Scientist: Our target is a probable 4-hydroxybenzoyl-CoA thioesterase from Lentisphaera: MKTSSFSKTYIVRLHETDLGGIVHHSNYFHWIEETEYALFDHIGEEVVGEFDESLEGSGWPRSEMNVKFVQPVKFRDEIRVDLSIKRIRSAAIVYQVDMFRLNKDGSEDKVLTGNYTATCCLYDGTFQKPPRVIPIPDSFLVKIAAV

The starting design is a 66-residue minibinder: MKEEIIYANTEEEFREKIYSVLREIAKLIKKGGELDIEPDYENGKYSLKLTDPNGDERYIRIILKS

In silico complex, binder last:
């Protein structure tokens, strides 16, 4: 058990597997995304921030992912995603991600490891302008660095 | 290479000092700094490395006295 990471578990569903019962890699990214949203809920922040009087809102598009797929997983496997903060820049957070299959005997098998970068952006609610990279709000930075 | 060690006597003080340091560091991050984080709460430690835009590194460790 890691004491410095945020974690969420999942049960592999049938529609997440191919005909051979093996999870398609795109579903790993969905679990990572869901875990990141759960982390934001945990610290009391929103994935898409509130629009201000200018109808602008914030978001966290992922700008880079570098992951290694260690083993396949299958229908009804129990998966734990561990997410921790590796590095913070003015407008970006680098996450460390690790995934494990939890076996009934209490052992765990590593399924995926890697890192990815999410960039803090401000979106125009009118969608007339492209999103802008903005500095991470101080309160968000403090909350997420202290997880 | 500059290293700063900050001691706390209680878990409450430990958390308060972590937040205090991070609030000050947030200002530097906005100017182009970079923060690497290494929490070790089980051992009462919170370590970080701040790299400023010029590449100068500062290490800060917050330690809960046992």
């Amino acid at each position: 058990m890691k004491t410095s990471s945020f974690s969420k578990t999942y049960i592999v569903r049938l529609h997440e597997t191919d005909l051979g019962g093996i999870v398609h890699h795109s579903n790993y990214f969905h679990w990572i995304e869901e875990t990141e949203y759960a982390l934001f809920d945990h610290i009391g922040e929103e994935v898409v921030g509130e629009f201000d009087e200018s109808l602008e809102g914030s978001g966290w598009p992922r700008s880079e992912m570098n992951v290694k797929f260690v083993q396949p997983v299958k229908f009804r496997d129990e998966i734990r995603v561990d997410l921790s903060i590796k590095r913070i820049r003015s407008a970006a957070i680098v996450y460390q991600v690790d995934m494990f299959r939890l076996n009934k005997d209490g052992s765990e098998d590593k399924v995926l490891t890697g890192n990815y970068t999410a960039t803090c952006c401000l979106y125009d609610g009118t969608f007339q302008k492209p999103p802008r990279v903005i500095p991470i709000p101080d309160s968000f930075l403090v909350k997420i660095a202290a997880v | 290479m500059k290293e700063e060690i900050i001691y706390a006597n209680t878990e409450e003080e430990f958390r308060e000092k972590i937040y205090s340091v991070l609030r000050e560091i947030a200002k530097l991050i906005k100017k182009g700094g970079e923060l690497d984080i290494e929490p070790d709460y089980e051992n009462g430690k919170y370590s970080l490395k701040l790299t400023d835009p010029n590449g100068d590194e500062r290490y800060i460790r917050i330690i809960l006295k046992s």

Where do they meet?

Colleague: The binder's first helix lies against a target helix bearing D138, L141, V142, A145 and A146. Its second strand pairs with the target's backbone at K86 and I88, while binder E34 and D36 form salt bridges in the patch made by target R87 and R89. Binder Y41 and Y46 hydrogen-bond to the backbone near the target's C-terminus. All structures and outcomes here are computed rather than measured, so real binding may differ.

Scientist: Round one puts I29V and Y46F into the binder. Should it bind worse than the starting design?

Colleague: Yes, far worse by prediction. Binder I29, on the helix, rests against target R89, S90 and L141, while Y46, on the third strand, hydrogen-bonds to the backbone of target A145. Valine is shorter and phenylalanine lacks the hydroxyl. Either loss could explain why the variant has no reliable placement.

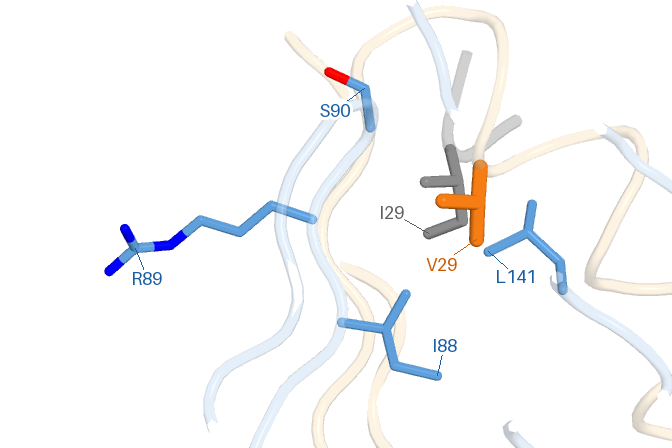
Binder I29V near target I88, R89, S90 and L141, with the old side chain gray, the new one orange and target residues blue. Each close-up shows one of several predicted models, with close polar atoms joined by dashes; a bond that most other predictions lack is treated as absent in the text.

Scientist: In which direction do I29M and Y46T push binding?

Colleague: Sharply downward in the prediction, so we keep the starting design. Methionine brings a longer, flexible chain to the spot beside target L141, and threonine is probably too short to reach target A145 as tyrosine does. No convincing complex emerges, and the two effects can't be separated.

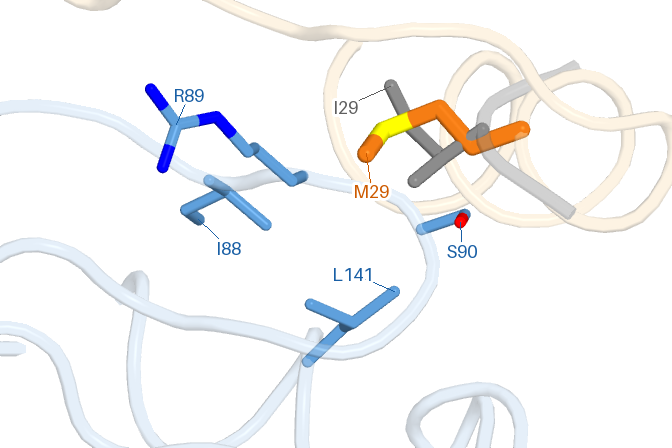
Binder I29M with target I88, R89, S90 and L141.

Scientist: Is L35M with I37V an upgrade or a downgrade?

Colleague: Neither; it's a predicted sideways move, and we don't carry it forward. Both strand positions keep their backbone hydrogen bonds. Binder M35 still touches target I88 and also reaches L141, while binder V37 keeps target I85 but loses I88 and A145. The gain and loss in packing may cancel.

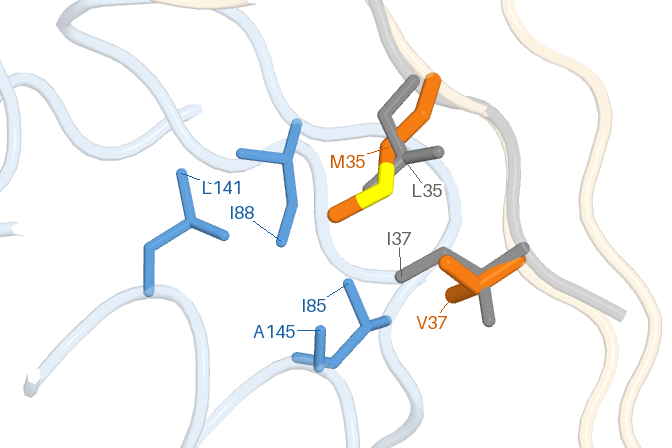
Binder L35M and I37V with target I85, I88, L141 and A145.

Scientist: Is P39A worth pursuing?

Colleague: Yes, it's expected to bind better and becomes the current lead. The proline, on the binder's second strand, only leans against target S4. Alanine hydrogen-bonds with that serine, including backbone to backbone. Proline has no amide hydrogen to donate, so replacing it plausibly lets the strand pair more fully.

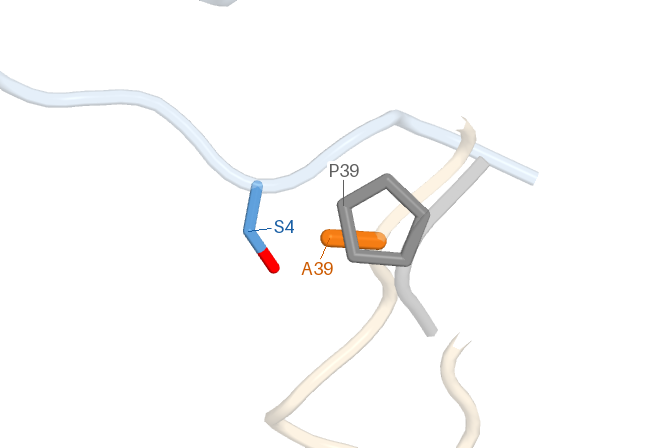
Binder P39A beside target S4.

Scientist: Should E38D bind worse than the current lead?

Colleague: Yes, much worse in the model, with no dependable pose. Binder E38, on the same strand, only grazes target T3, so its contacts don't explain this. Aspartate keeps the charge but generally suits strands less well, which might matter.

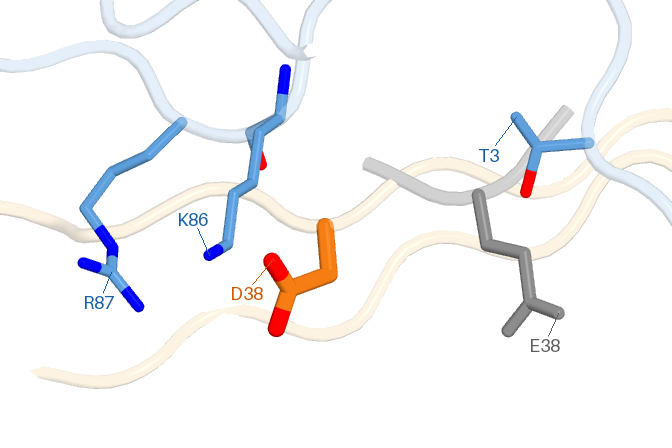
Binder E38D laid onto the earlier design's pose, with target T3, K86 and R87.

Scientist: Which way do L22K and L35K move binding?

Colleague: Steeply downward, the prediction says, leaving the binder's position uncertain. Its helical L22 sits against target V142, A145 and A146, and its strand residue L35 against target I88. Burying charged lysines among those nonpolar groups is probably costly, though neither mutation is tested alone.

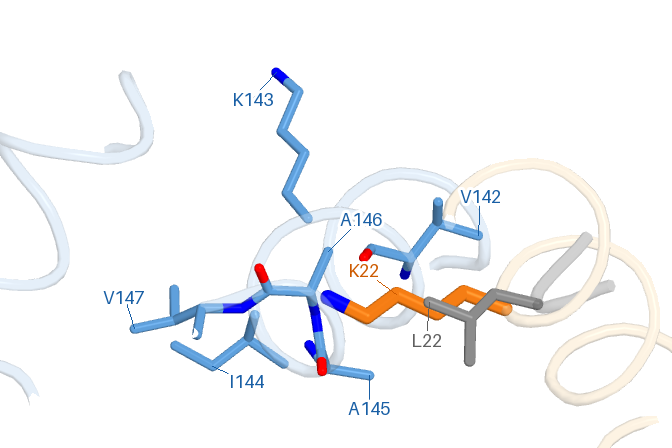
Binder L22K laid onto the earlier design's pose, with target residues V142 through V147.

Scientist: Are D36I and N43L together an upgrade or a downgrade?

Colleague: A large predicted downgrade, without a trustworthy complex. Binder D36, on the second strand, forms a salt bridge with target R87, which isoleucine cannot do. That is the likelier cause, since binder N43 has no lasting target contact, but leucine there could also disturb its loop.

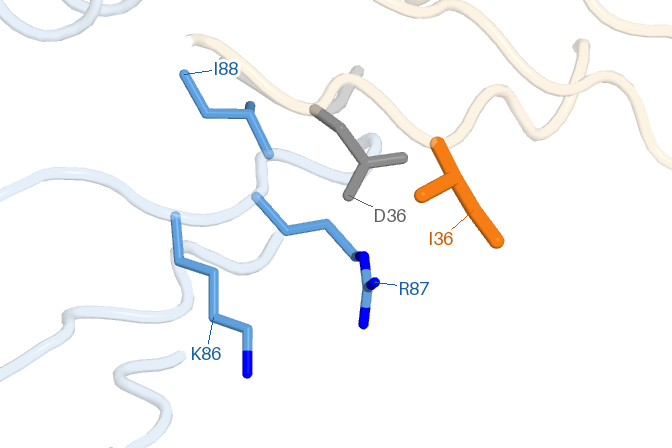
Binder D36I laid onto the earlier design's pose, with target K86, R87 and I88.

Scientist: Is the round with E34D and Y46F worth following up?

Colleague: No, predicted binding is far worse, and the binder finds no clear seat. Its strand residue E34 lies against target R87 and R89 with a complementary charge, and aspartate has less reach. Y46F again removes the hydroxyl suited to bonding target A145. Its recurrence is suspicious, but it isn't isolated.

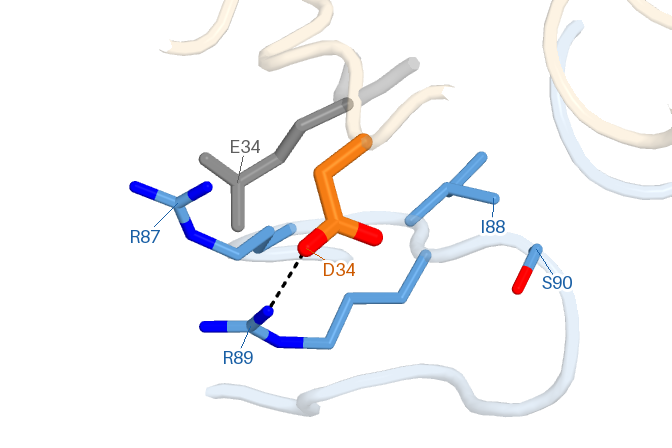
Binder E34D with target I88, S90, R87 and R89.

Scientist: For deciding what to keep, should Y19E bind worse than the current lead?

Colleague: Yes, it's predicted to be worse. Binder Y19, on the helix, covers target V142 and A146, whereas glutamate touches only V142. A broad ring probably suits this nonpolar surface better than a charge does. Farther away, binder A39 also loses a backbone hydrogen bond to target S4.

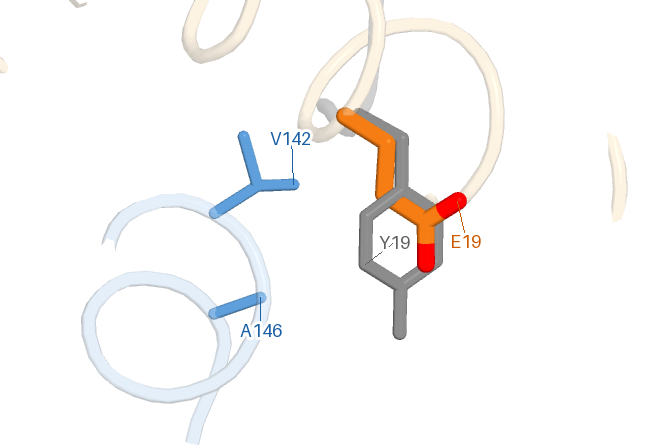
Binder Y19E with target V142 and A146.

Scientist: Where does L35D push binding?

Colleague: Far downward in the prediction, with no settled arrangement. Binder L35 meets target I88 through both backbone pairing and side-chain packing. Aspartate could in principle keep the pairing, so the likely trouble is a short, charged side chain in a greasy spot, perhaps compounded by a less stable strand.

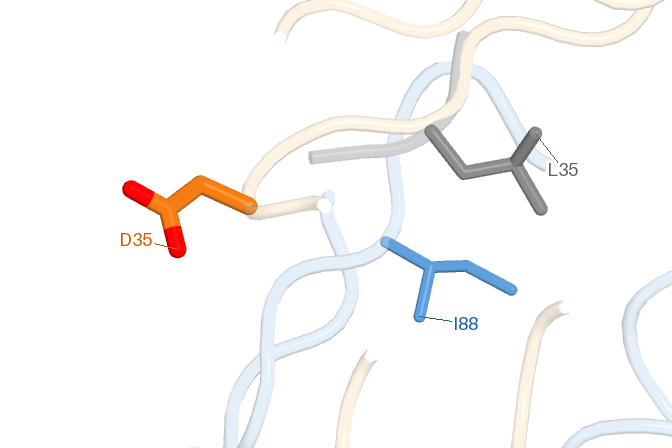
Binder L35D laid onto the earlier design's pose, beside target I88.

Scientist: Is L35Q with Y41I a step up or down?

Colleague: A big step down, as modelled, and the complex is poorly defined. Binder Y41, in a loop, touches target S4 and V147, bonds to S4 through its own backbone, and hydrogen-bonds to the backbone of target A146 and V147. Isoleucine has neither its reach nor its hydroxyl, while glutamine puts a polar group beside target I88. Either could be responsible.

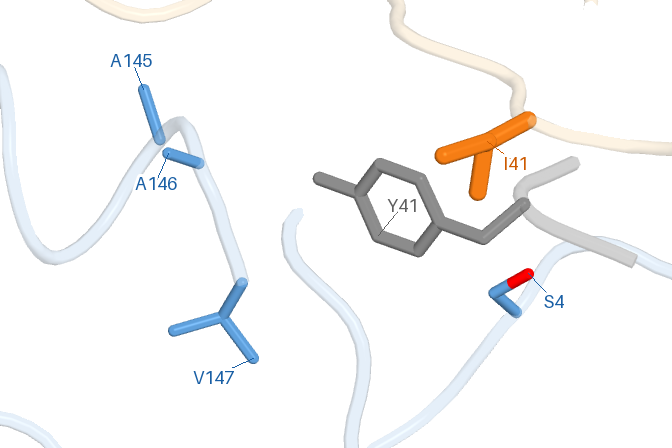
Binder Y41I laid onto the earlier design's pose, with target S4, A145, A146 and V147.

Scientist: Does A26I merit pursuing?

Colleague: No, it's expected to bind worse. Binder A26, on the helix, fits against target D138 and L141; isoleucine trades L141 for V142. Binder I29 loses target S90, and binder K30 loses its packing against target D138, though it gains a hydrogen bond to the target's I136 backbone. The added bulk seems to shift how the helices meet.

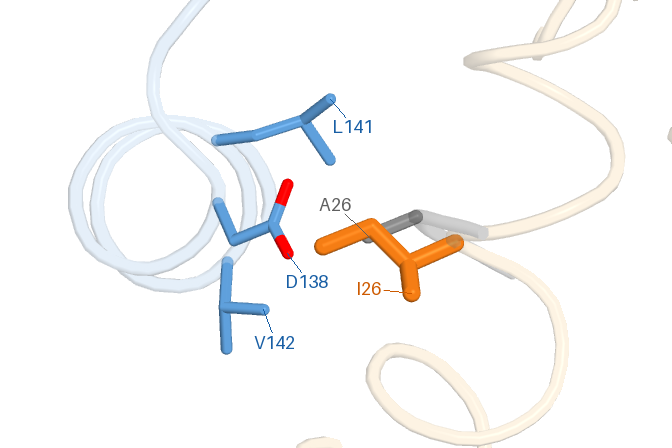
Binder A26I with target D138, L141 and V142.

Scientist: Should I29V with K30R bind worse than the current lead?

Colleague: No, it's predicted to bind better, and both mutations join P39A in the current lead. Binder V29 keeps target R89 and L141 and exchanges S90 for I88. Its helix neighbour R30 keeps lysine's salt bridge with target D138 and adds packing against P135, perhaps helped by arginine's broad tip. Neither gets sole credit. Valine's acceptability here points toward Y46F as the problem in round one, though the surrounding sequence differs.

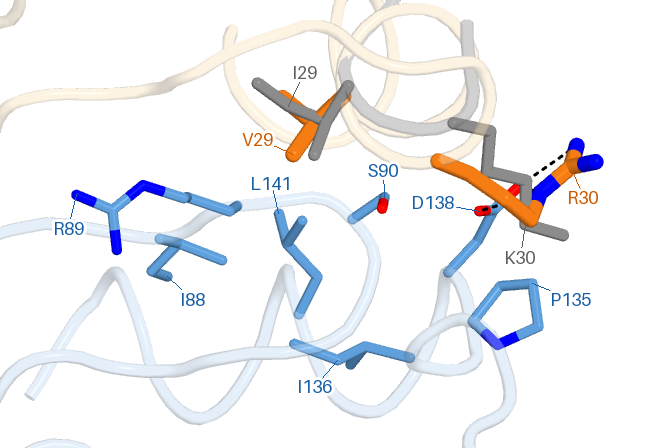
Binder I29V and K30R with target residues including I88, R89, P135, D138 and L141.

Scientist: In which direction do R23K and E34F take binding?

Colleague: Downward, by prediction. On the binder's helix, K23 touches target V142 just as arginine does. Binder F34 still lies against target R87 and R89 but gives up the salt bridge with R87, and binder L35 loses its packing against target I88. The missing charge pair is a plausible cause, although R23K may contribute.

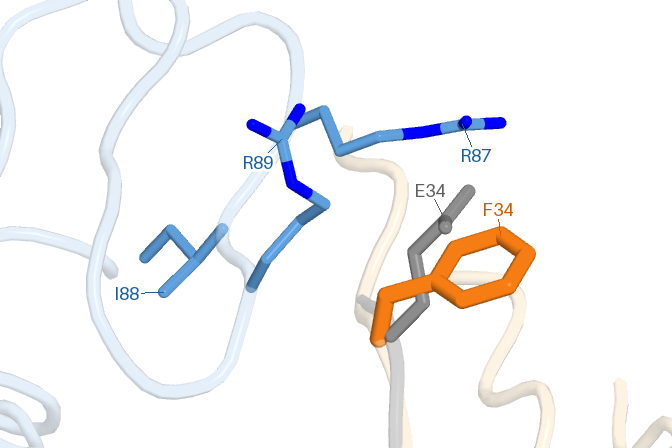
Binder E34F with target R87, I88 and R89.

Scientist: Is E42K an upgrade or a downgrade?

Colleague: Neither; computed binding is about the same, and the current lead stays. Binder E42, in a loop, touches target T3 and hydrogen-bonds to S4, while lysine merely brushes target K2 and S4. Binder A39 also loses a backbone hydrogen bond to that serine. These particular contacts appear dispensable here.

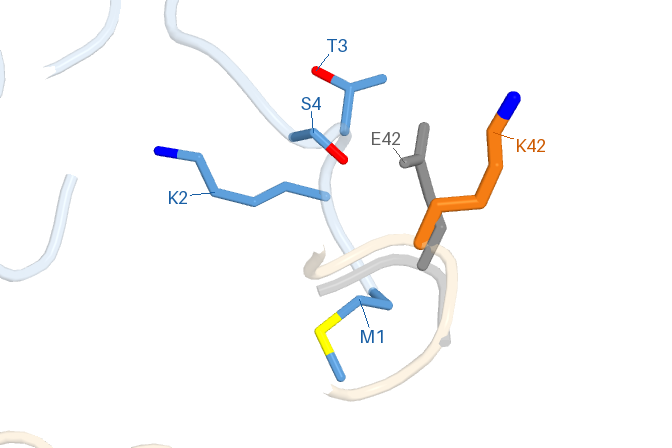
Binder E42K with target M1, K2, T3 and S4.

Scientist: Is R30V with L35V worth pursuing?

Colleague: No, it's expected to bind far worse, with no credible docking. Valine at binder position 30 cannot replace arginine's salt bridge with target D138 and may not reach P135. At binder position 35 it stays nonpolar but may be too short to pack well against target I88. The blame can't be divided.

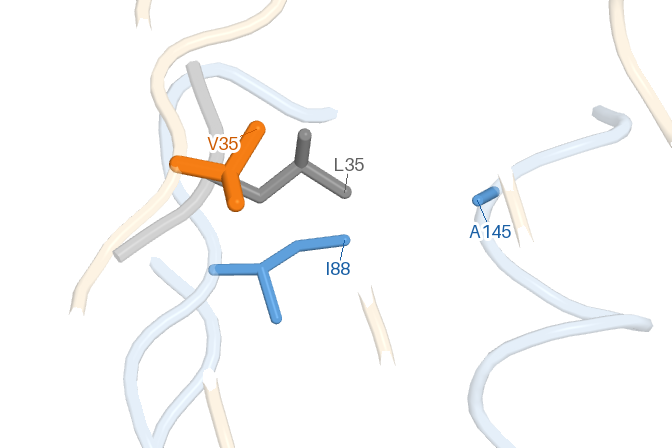
Binder L35V with target I88 and A145.

Scientist: This round tries E38D on the updated lead. Should it weaken binding?

Colleague: Yes, the prediction is again far worse. Neither glutamate nor aspartate holds a persistent target contact here, so contacts offer no explanation. An effect on the binder's strand remains a guess.

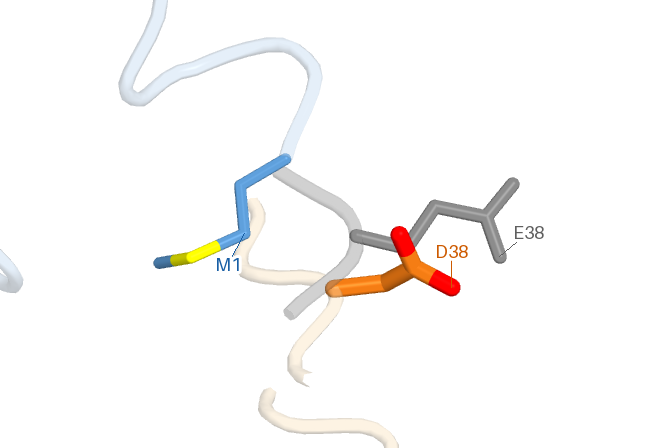
Binder E38D with target M1.

Scientist: Which way does K65L push binding?

Colleague: Nowhere much; predicted binding stays put, and so does the current lead. This position is in the binder's tail, where neither lysine nor leucine engages the target steadily, so a greasier side chain presumably has nothing to gain.

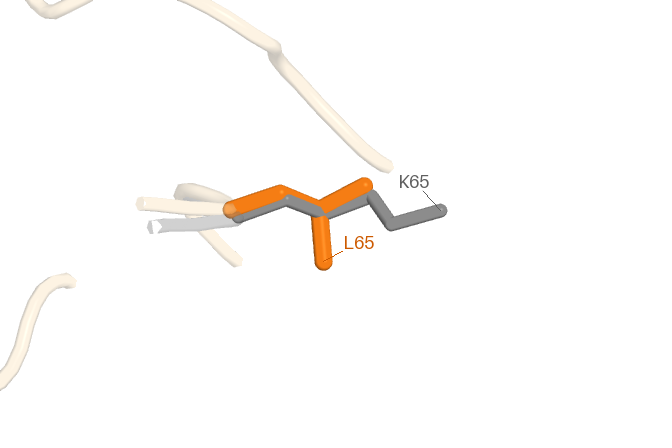
Binder K65L, with no target residue close enough to be drawn.

Scientist: Which design comes out best overall?

Colleague: The one carrying I29V, K30R and P39A, with a confidently modelled interface and far better predicted binding than the start: MKEEIIYANTEEEFREKIYSVLREIAKLVRKGGELDIEADYENGKYSLKLTDPNGDERYIRIILKS

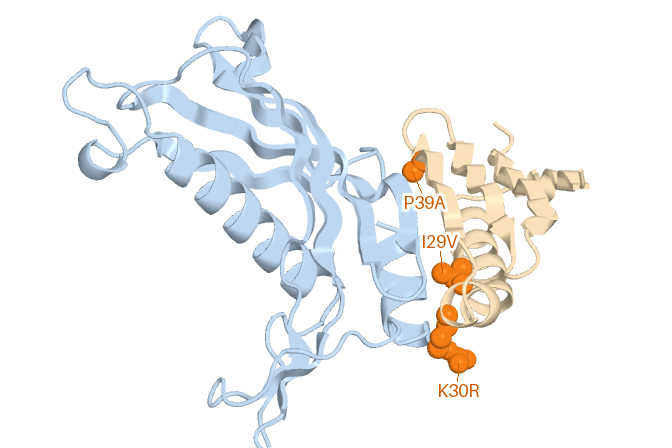
The whole final complex, with the target pale blue, the binder pale orange and the side chains changed by I29V, K30R and P39A as orange spheres.

Scientist: So what does this target want from a binder?

Colleague: The predictions favor a binder helix with a largely nonpolar face. That means aromatic Y19 and aliphatic L22 over target V142 and A146, small A26 beside target D138, and compact V29 against target I88 and L141, accompanied by positive R30 pairing with target D138.

On the binder's strand, they favor hydrophobic L35 and I37, with backbones paired to target I88 and K86, and acidic E34 and D36 facing target R87. Methionine at 35 with valine at 37 is tolerated. Alanine is preferred to proline at binder position 39, beside target S4. Binder Y41 and Y46 offer hydroxyls to the target's C-terminal backbone, although their importance, like that of binder L22, E34 and D36, is inferred from combined mutations.

The predictions argue against charge at the binder's nonpolar contacts, especially position 35, against extra bulk at 26, and against giving up the salt bridges. They also disfavor aspartate at 38, even though that position hardly meets the target. Binder positions 42 and 65 look more forgiving, at least for the mutations tried.